The target was a DUF2116 family Zn-ribbon domain-containing protein from Bacteroidota.

Target sequence: MSDKTKKKLCLACNSEISGRADKKYCSDYCRNAYHNELNKDFNTYIRRVNNVLRRNRRILARFNPKGKSKVRESTLLEEGYNFGFHTNVYNTKKGGKYYFCYDQGFIKLDDGWVALVVRQDYVR

Starting minibinder: GEEEESEELKDYKNLMKQILKHFFGEKYKKKLEKLFKTKEFDKGLEAGYKGNMSAFFNVVMKYLFN

Predicted structure:
């Protein structure tokens, strides 16, 4: 008495299912399996992103031992800095942007230089 | 200074929102934006920050997939 909707595939096992048009799983077991697998994928993705961010932080910190430094953007790129990842972005009043990987960050300057900075509200 | 919500926690919350948008993609953008405004999501973020990623992920999965 459970088969009252159009045919479609279970998101978890790809078996044909029947029932309501919005039914997505053939069973509670399959729903839980799909959720568990997606959770594993999500945790793996988070770990990968965190690894990139930690590497970025180490690069910034290495070139900024005093907390305020100026380097070429190309120097960061050569070291493997990944400009596609940051934990936060702060806009300045003048339209510039500070990009941070945790407590270490930078703001792009004219002419291909960047100013390296450390967040005081983060590190004490 | 005294911090009620640390900058580390604020950064974690912002990062996790960005990660969710990337992970689930454009298909879930509207649902995610609504989810981000809920108190349940905010509490889930704090649980994840403290190490309970399962609690965090369960909040997200319930909202997106029932």
């Amino acid at each position: 008495m459970s088969d009252k909707t159009k045919k479609k595939l279970c998101l978890a096992c790809n078996s044909e299912i029947s029932g309501r048009a919005d039914k997505k799983y053939c069973s509670d077991y399959c729903r839980n399996a799909y959720h568990n697998e997606l959770n594993k994928d999500f945790n793996t993705y988070i770990r990968r992103v965190n690894n990139v961010l930690r590497r970025n932080r180490r690069i910034l910190a290495r070139f900024n031992p005093k907390g305020k430094s100026k380097v070429r953007e190309s120097t960061l790129l050569e070291e493997g800095y990944n400009f596609g990842f940051h934990t936060n972005v702060y806009n300045t009043k003048k339209g510039g942007k500070y990009y941070f990987c945790y407590d270490q960050g930078f703001i792009k300057l004219d002419d291909g230089w960047v100013a390296l900075v450390v967040r005081q509200d983060y590190v004490r | 200074g005294e911090e009620e919500e640390s900058e580390e926690l604020k950064d974690y919350k912002n990062l996790m929102k960005q990660i969710l948008k990337h992970f689930f993609g454009e298909k879930y953008k509207k649902k995610l934006e609504k989810l981000f405004k809920t108190k349940e999501f905010d509490k889930g973020l704090e649980a994840g920050y403290k190490g309970n990623m399962s609690a965090f992920f369960n909040v997200v999965m319930k909202y997106l997939f029932n």

Every structure and every change in binding described here was predicted by computation, and none was checked by measurement.

The first trial changed F to Y at position 57, in the binder's fourth helix, and computed binding went down sharply. The phenylalanine had rested against the target's L38, N39 and F42, whereas the tyrosine variant could not be placed reliably on the target. The only addition was a hydroxyl, which suggests that this site lacked either room or a hydrogen-bond partner for it. The starting design remained the incumbent.

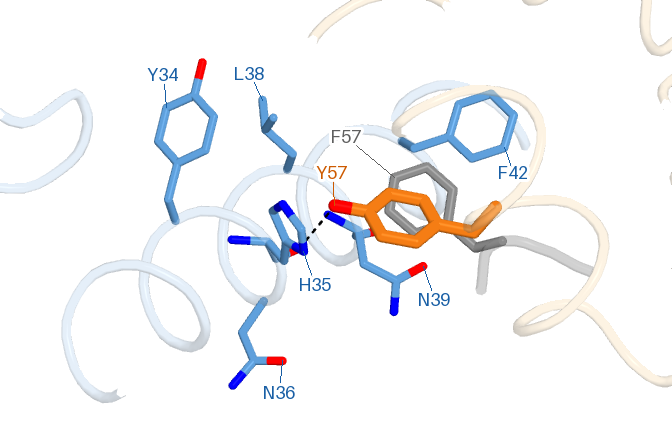
F to Y at position 57, with the old side chain in gray, the new one in orange, and target residues including L38, N39 and F42 in blue. Throughout, dashed lines are the polar contacts of just the one model drawn; the text goes by what most predictions agree on, which may be fewer bonds.

The second trial combined E to M at position 7, in the first helix, with S to G at position 54, in the fourth, and came out about level in the prediction. Binder E7 had formed a salt bridge with target R119 while sitting near the like-charged D121. Methionine gave up both attraction and repulsion and lay against target Y102, possibly an even trade. Position 54 lost a marginal touch on target N39, and binder F65 gained contacts with target L11 and Y34. Neither mutation was kept.

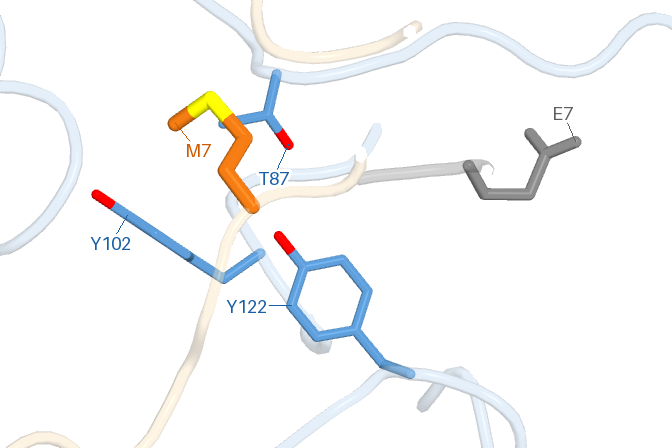
E to M at position 7 near target T87, Y102 and Y122, with the old binder overlaid on the new pose.

With E to H at position 7 and F to I at position 23, the third trial came out far behind in the prediction. Binder F23, in the first helix, had nestled among target L38, D41, F42 and Y45. A smaller, branched isoleucine may have filled that space poorly, but the variant had no dependable bound structure, and the histidine's share could not be separated out.

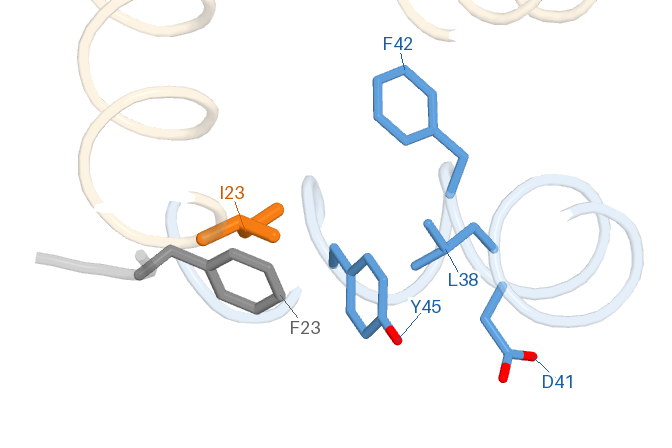
F to I at position 23, beside target L38, D41, F42 and Y45.

The fourth trial paired N to Q at position 14 with F to Y at position 57. Computed binding fell steeply. Binder N14, in the first helix, had only grazed target T87 and N88, and the new contacts were too uncertain to read. Tyrosine at 57 had produced a similar loss alone, and the longer amide at 14 did not rescue it.

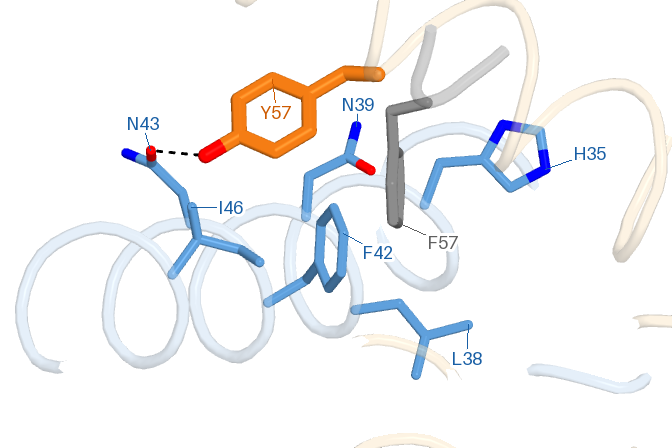
F to Y at position 57, among target H35, L38, N39, F42, N43 and I46.

In the fifth trial, L to T at position 15 and F to N at position 65 left the design far behind the incumbent in the prediction. Binder L15, in the first helix, had met target L53, and binder F65, in the fourth, had met target L38. No convincing complex emerged afterward. Both mutations put a smaller, polar side chain where a hydrophobic one had covered a leucine, so either could have been responsible.

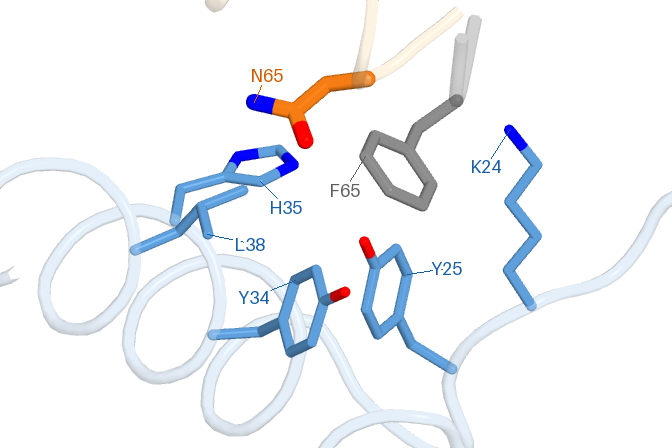
F to N at position 65, near target K24, Y25, Y34, H35 and L38.

The sixth trial made two mutations in the first helix, L to Y at position 20 and F to Y at position 23, and computed binding dropped a long way. Both original residues had pressed on target F42, and the variant's placement was unresolved. Extra bulk and two hydroxyls around that nonpolar ring were plausible causes, though neither mutation was tested alone.

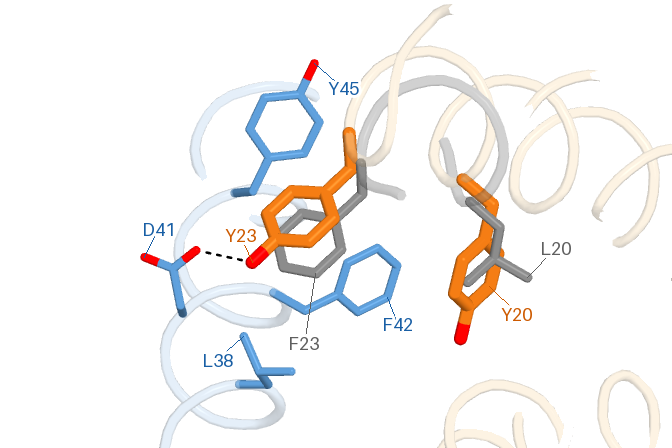
L to Y at position 20 and F to Y at position 23, with target L38, D41, F42 and Y45.

The seventh trial, D to Y at position 11 with F to M at position 56, came out well behind in the prediction. From the first helix, binder D11 had made a hydrogen bond to target N88 and a salt bridge to target R119; tyrosine merely leaned on N88. In the fourth helix, methionine preserved the contact between position 56 and target F42. The lost polar pairings were therefore the more visible explanation.

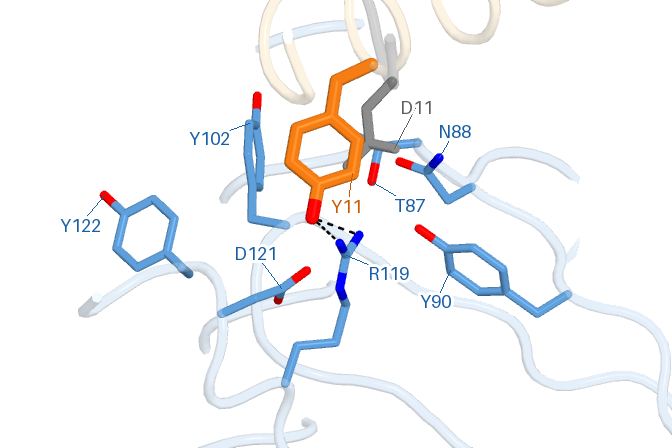
D to Y at position 11, with target residues including N88, Y90 and R119.

The eighth trial changed E to G at position 3 and D to H at position 11, and computed binding again went down heavily. Position 3, in a binder loop, had no lasting contact with the target in either form. Histidine touched target T87 and N88 but reproduced neither the hydrogen bond nor the salt bridge. Together with the previous trial, this suggested that a small carboxylate suited position 11 better than a ring.

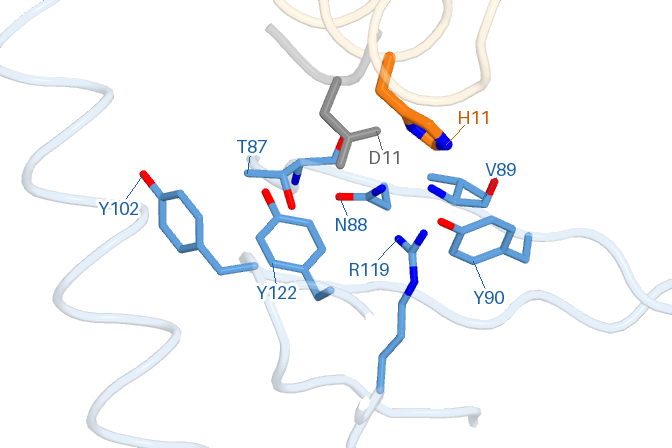
D to H at position 11, with target residues including T87, N88 and R119.

For the ninth trial, F to H at position 24 accompanied F to L at position 65, and the prediction put the pair far behind. Binder F24, in the first helix, had just brushed target L38, while binder F65 had sat against it. The variant yielded no trustworthy arrangement. Thinner hydrophobic cover around L38 might have mattered, but the old contacts did not readily explain so large a loss.

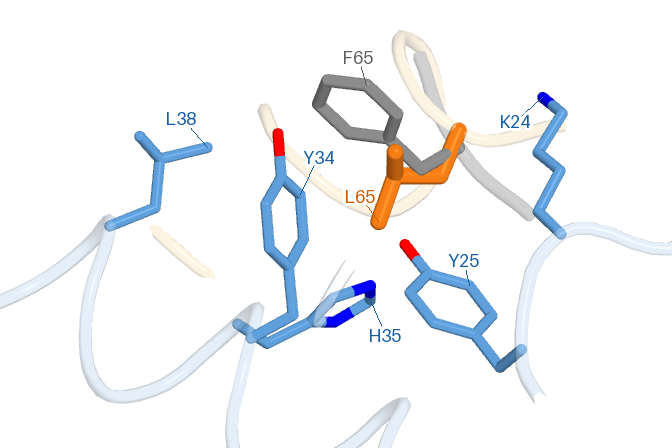
F to L at position 65 near target Y25, Y34 and L38, with the variant overlaid on the earlier design's pose.

The tenth trial introduced F to V at position 56 and M to F at position 61, both in the fourth helix, and computed binding went up. Valine gave up the contact with target F42. Phenylalanine at 61 kept methionine's contacts with target H35 and L38 and added Y34. Elsewhere, binder F57 reached target H35, binder N58 formed a hydrogen bond to that histidine, and binder F65 gained a backbone hydrogen bond to target Y25. A broad, rigid ring probably suited this aromatic patch better than a flexible chain, although the gain could be credited only to the pair. Both mutations were carried forward in the new incumbent.

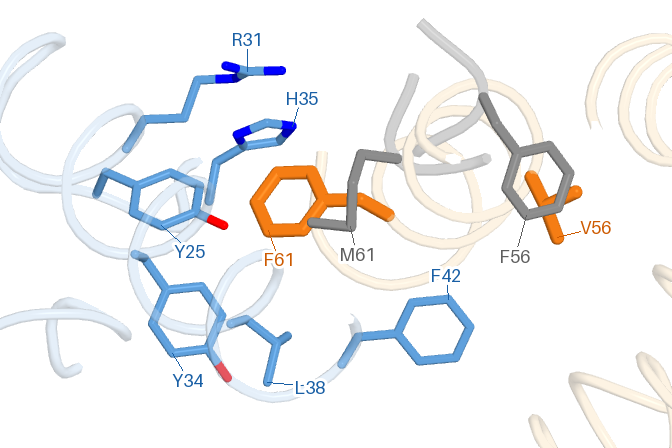
M to F at position 61 and F to V at position 56, with target residues including Y34, H35, L38 and F42.

The eleventh trial tested L to V at position 20 with F to I at position 61 and came out behind in the prediction. Valine still met target F42, but isoleucine held only target H35, losing Y34 and L38. Binder F24 also left target L38, and the hydrogen bonds from binder N58 to target H35 and from binder N66 to target R31 disappeared. The branched side chain seemed unable to span the patch as the ring had, though valine may have contributed.

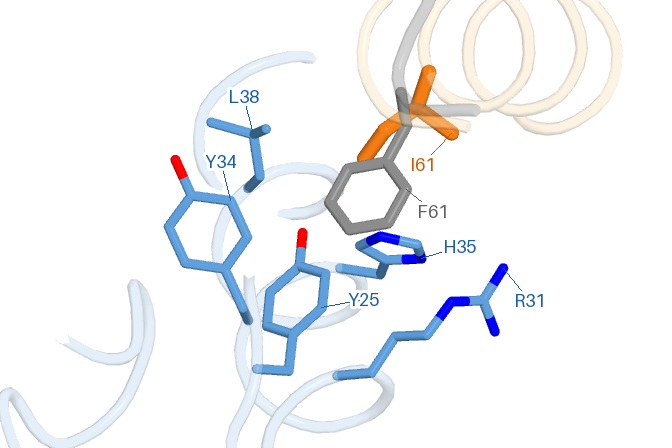
F to I at position 61, beside target Y25, R31, Y34, H35 and L38.

A single mutation, E to Q at position 7, left computed binding essentially unchanged in the twelfth trial. In the incumbent, the glutamate lay against target Y90; glutamine hydrogen-bonded to that tyrosine and touched target R119. As with methionine earlier, the negative charge appeared dispensable here. The incumbent kept its glutamate.

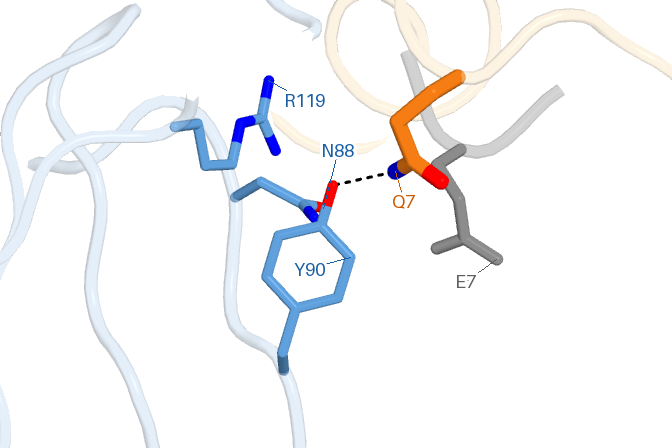
E to Q at position 7, near target N88, Y90 and R119.

The thirteenth trial changed H to R at position 22, in the first helix, and came out ahead in the prediction. Histidine had contacted only target Y45. Arginine retained that contact, extended to target F85 and hydrogen-bonded to the backbone of target G84. Its length likely let it lie along the aromatic rings while its polar tip reached the backbone. This gain belonged to one mutation, which joined V56 and F61 in the incumbent.

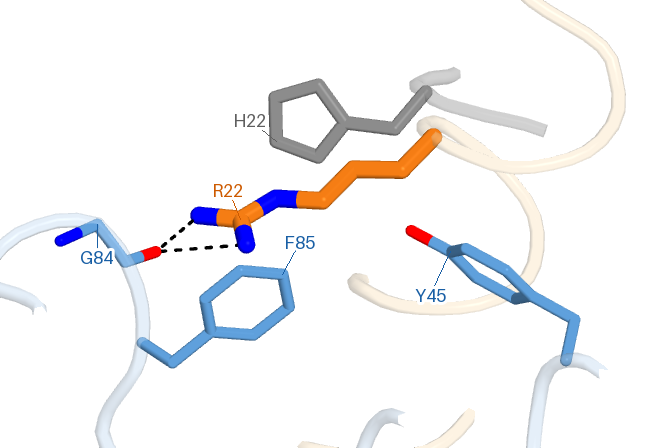
H to R at position 22, with target Y45, G84 and F85.

In the fourteenth trial, F to N at position 57 and F to L at position 61 sent computed binding far down. Asparagine stayed against target N39 and F42 and made hydrogen bonds to N39 and N43, but let go of H35 and L38. Leucine kept target H35 and L38 while missing Y34. Binder N58 lost its hydrogen bond to target H35, and binder E8 picked up target V123. The new interactions apparently could not repay the removal of two aromatic rings.

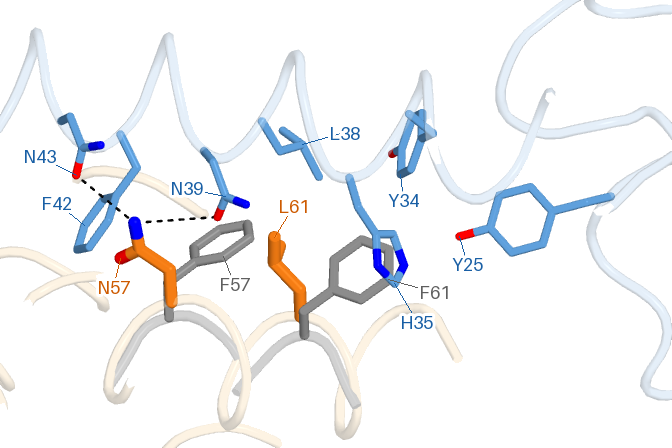
F to N at position 57 and F to L at position 61, with target residues including Y34, H35, N39 and N43.

The fifteenth trial, M to W at position 16 in the first helix, came out behind in the prediction. Methionine had touched target I46, and tryptophan touched both I46 and F42, so the contacts alone did not explain the decline. The bulky indole may have crowded the binder side chains already gathered around target F42.

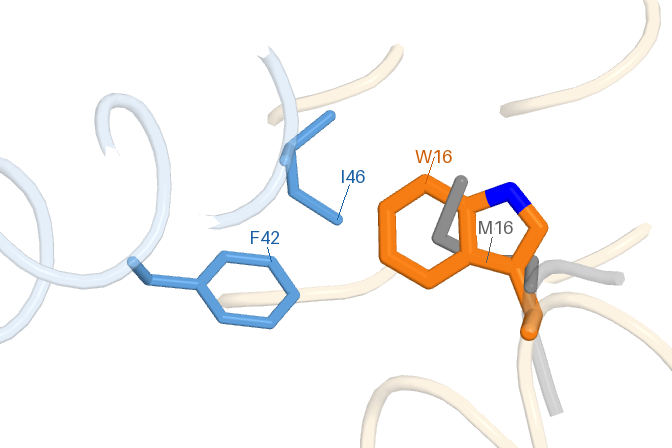
M to W at position 16, next to target F42 and I46.

After F to Y at position 24, the sixteenth trial showed a large fall in computed binding. Phenylalanine had rested on target L38, but tyrosine lay against target N39 and F42 and hydrogen-bonded to N39, and the binder shifted on the target. Binder R22 lost its hold on target Y45, G84 and F85. Binder Y12 gained a hydrogen bond to target N50, while binder E8 met target Y102 and approached the like-charged D103. The hydroxyl seemed to favor a different placement at the expense of more valuable contacts.

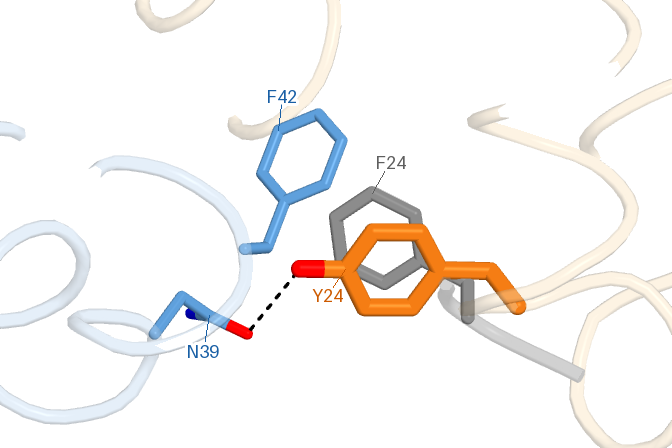
F to Y at position 24 near target N39 and F42, with the old binder overlaid on the new pose.

The seventeenth trial combined M to F at position 53 and F to Q at position 57, both in the fourth helix, and came out far behind in the prediction. Position 53 contacted target F42 and I46 before and after. Glutamine kept target N39 and F42 and hydrogen-bonded to N43, but lost H35 and L38. Binder F61 exchanged target Y34 and H35 for N39, and binder N58 lost its bond to target H35. The other results at position 57 made glutamine the likelier cause, though it was not isolated.

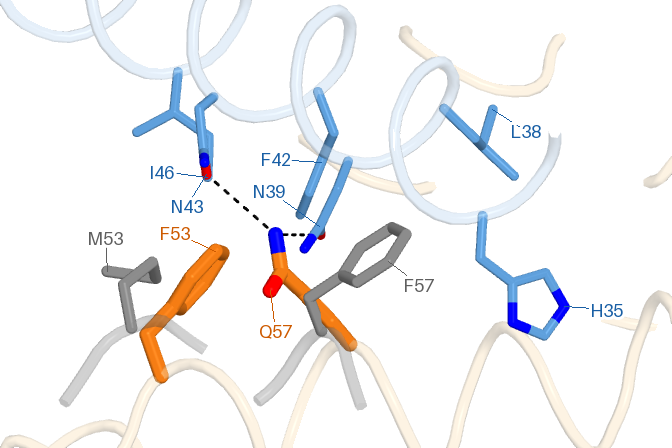
M to F at position 53 and F to Q at position 57, among target H35, L38, N39, F42, N43 and I46.

The best design overall was the incumbent from the thirteenth trial, carrying H to R at position 22, F to V at position 56 and M to F at position 61. It came out far ahead of the start in the prediction, with a confidently modelled interface.

Final sequence: GEEEESEELKDYKNLMKQILKRFFGEKYKKKLEKLFKTKEFDKGLEAGYKGNMSAVFNVVFKYLFN

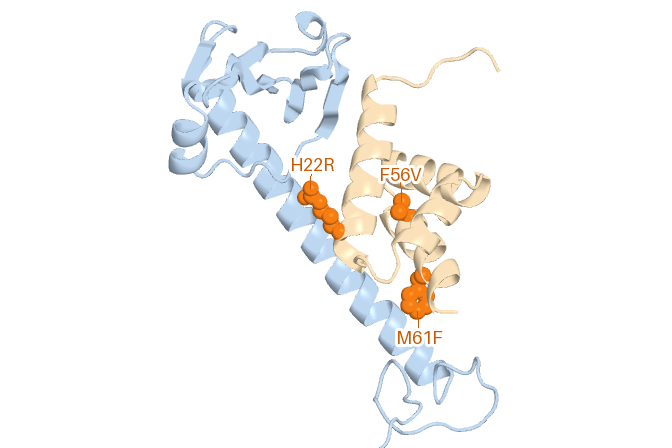
The whole final complex, with the target in pale blue, the binder in pale orange and the side chains that differ from the start as orange spheres.

The predictions favored hydrophobic cover along the target's helical surface from Y34 to L53, especially around L38 and F42. The binder supplied it with phenylalanines at 23, 24, 57, 61 and 65, supported by L15, M16, I19, L20 and M53. Around that core, the predictions favored aspartate at binder position 11, facing target N88, and arginine at 22, reaching target Y45, G84 and F85. Binder N58 added a hydrogen bond to target H35, and binder residues 64 to 66 added others to target K24, Y25 and R31. Binder position 7 tolerated neutral replacements, and position 56 needed no target contact when F61 was present.

The predictions disfavored a hydroxyl on the binder's ring at 24 or 57 and tryptophan at 16, each tested alone. On the weaker evidence of paired mutations, they also disfavored rings at 11, amides at 57, aliphatic branches at 61 and the replacements tried at 15, 20, 23 and 65. New hydrogen bonds to target N39 or N43 never made up for disturbed aromatic packing in the modelled complexes.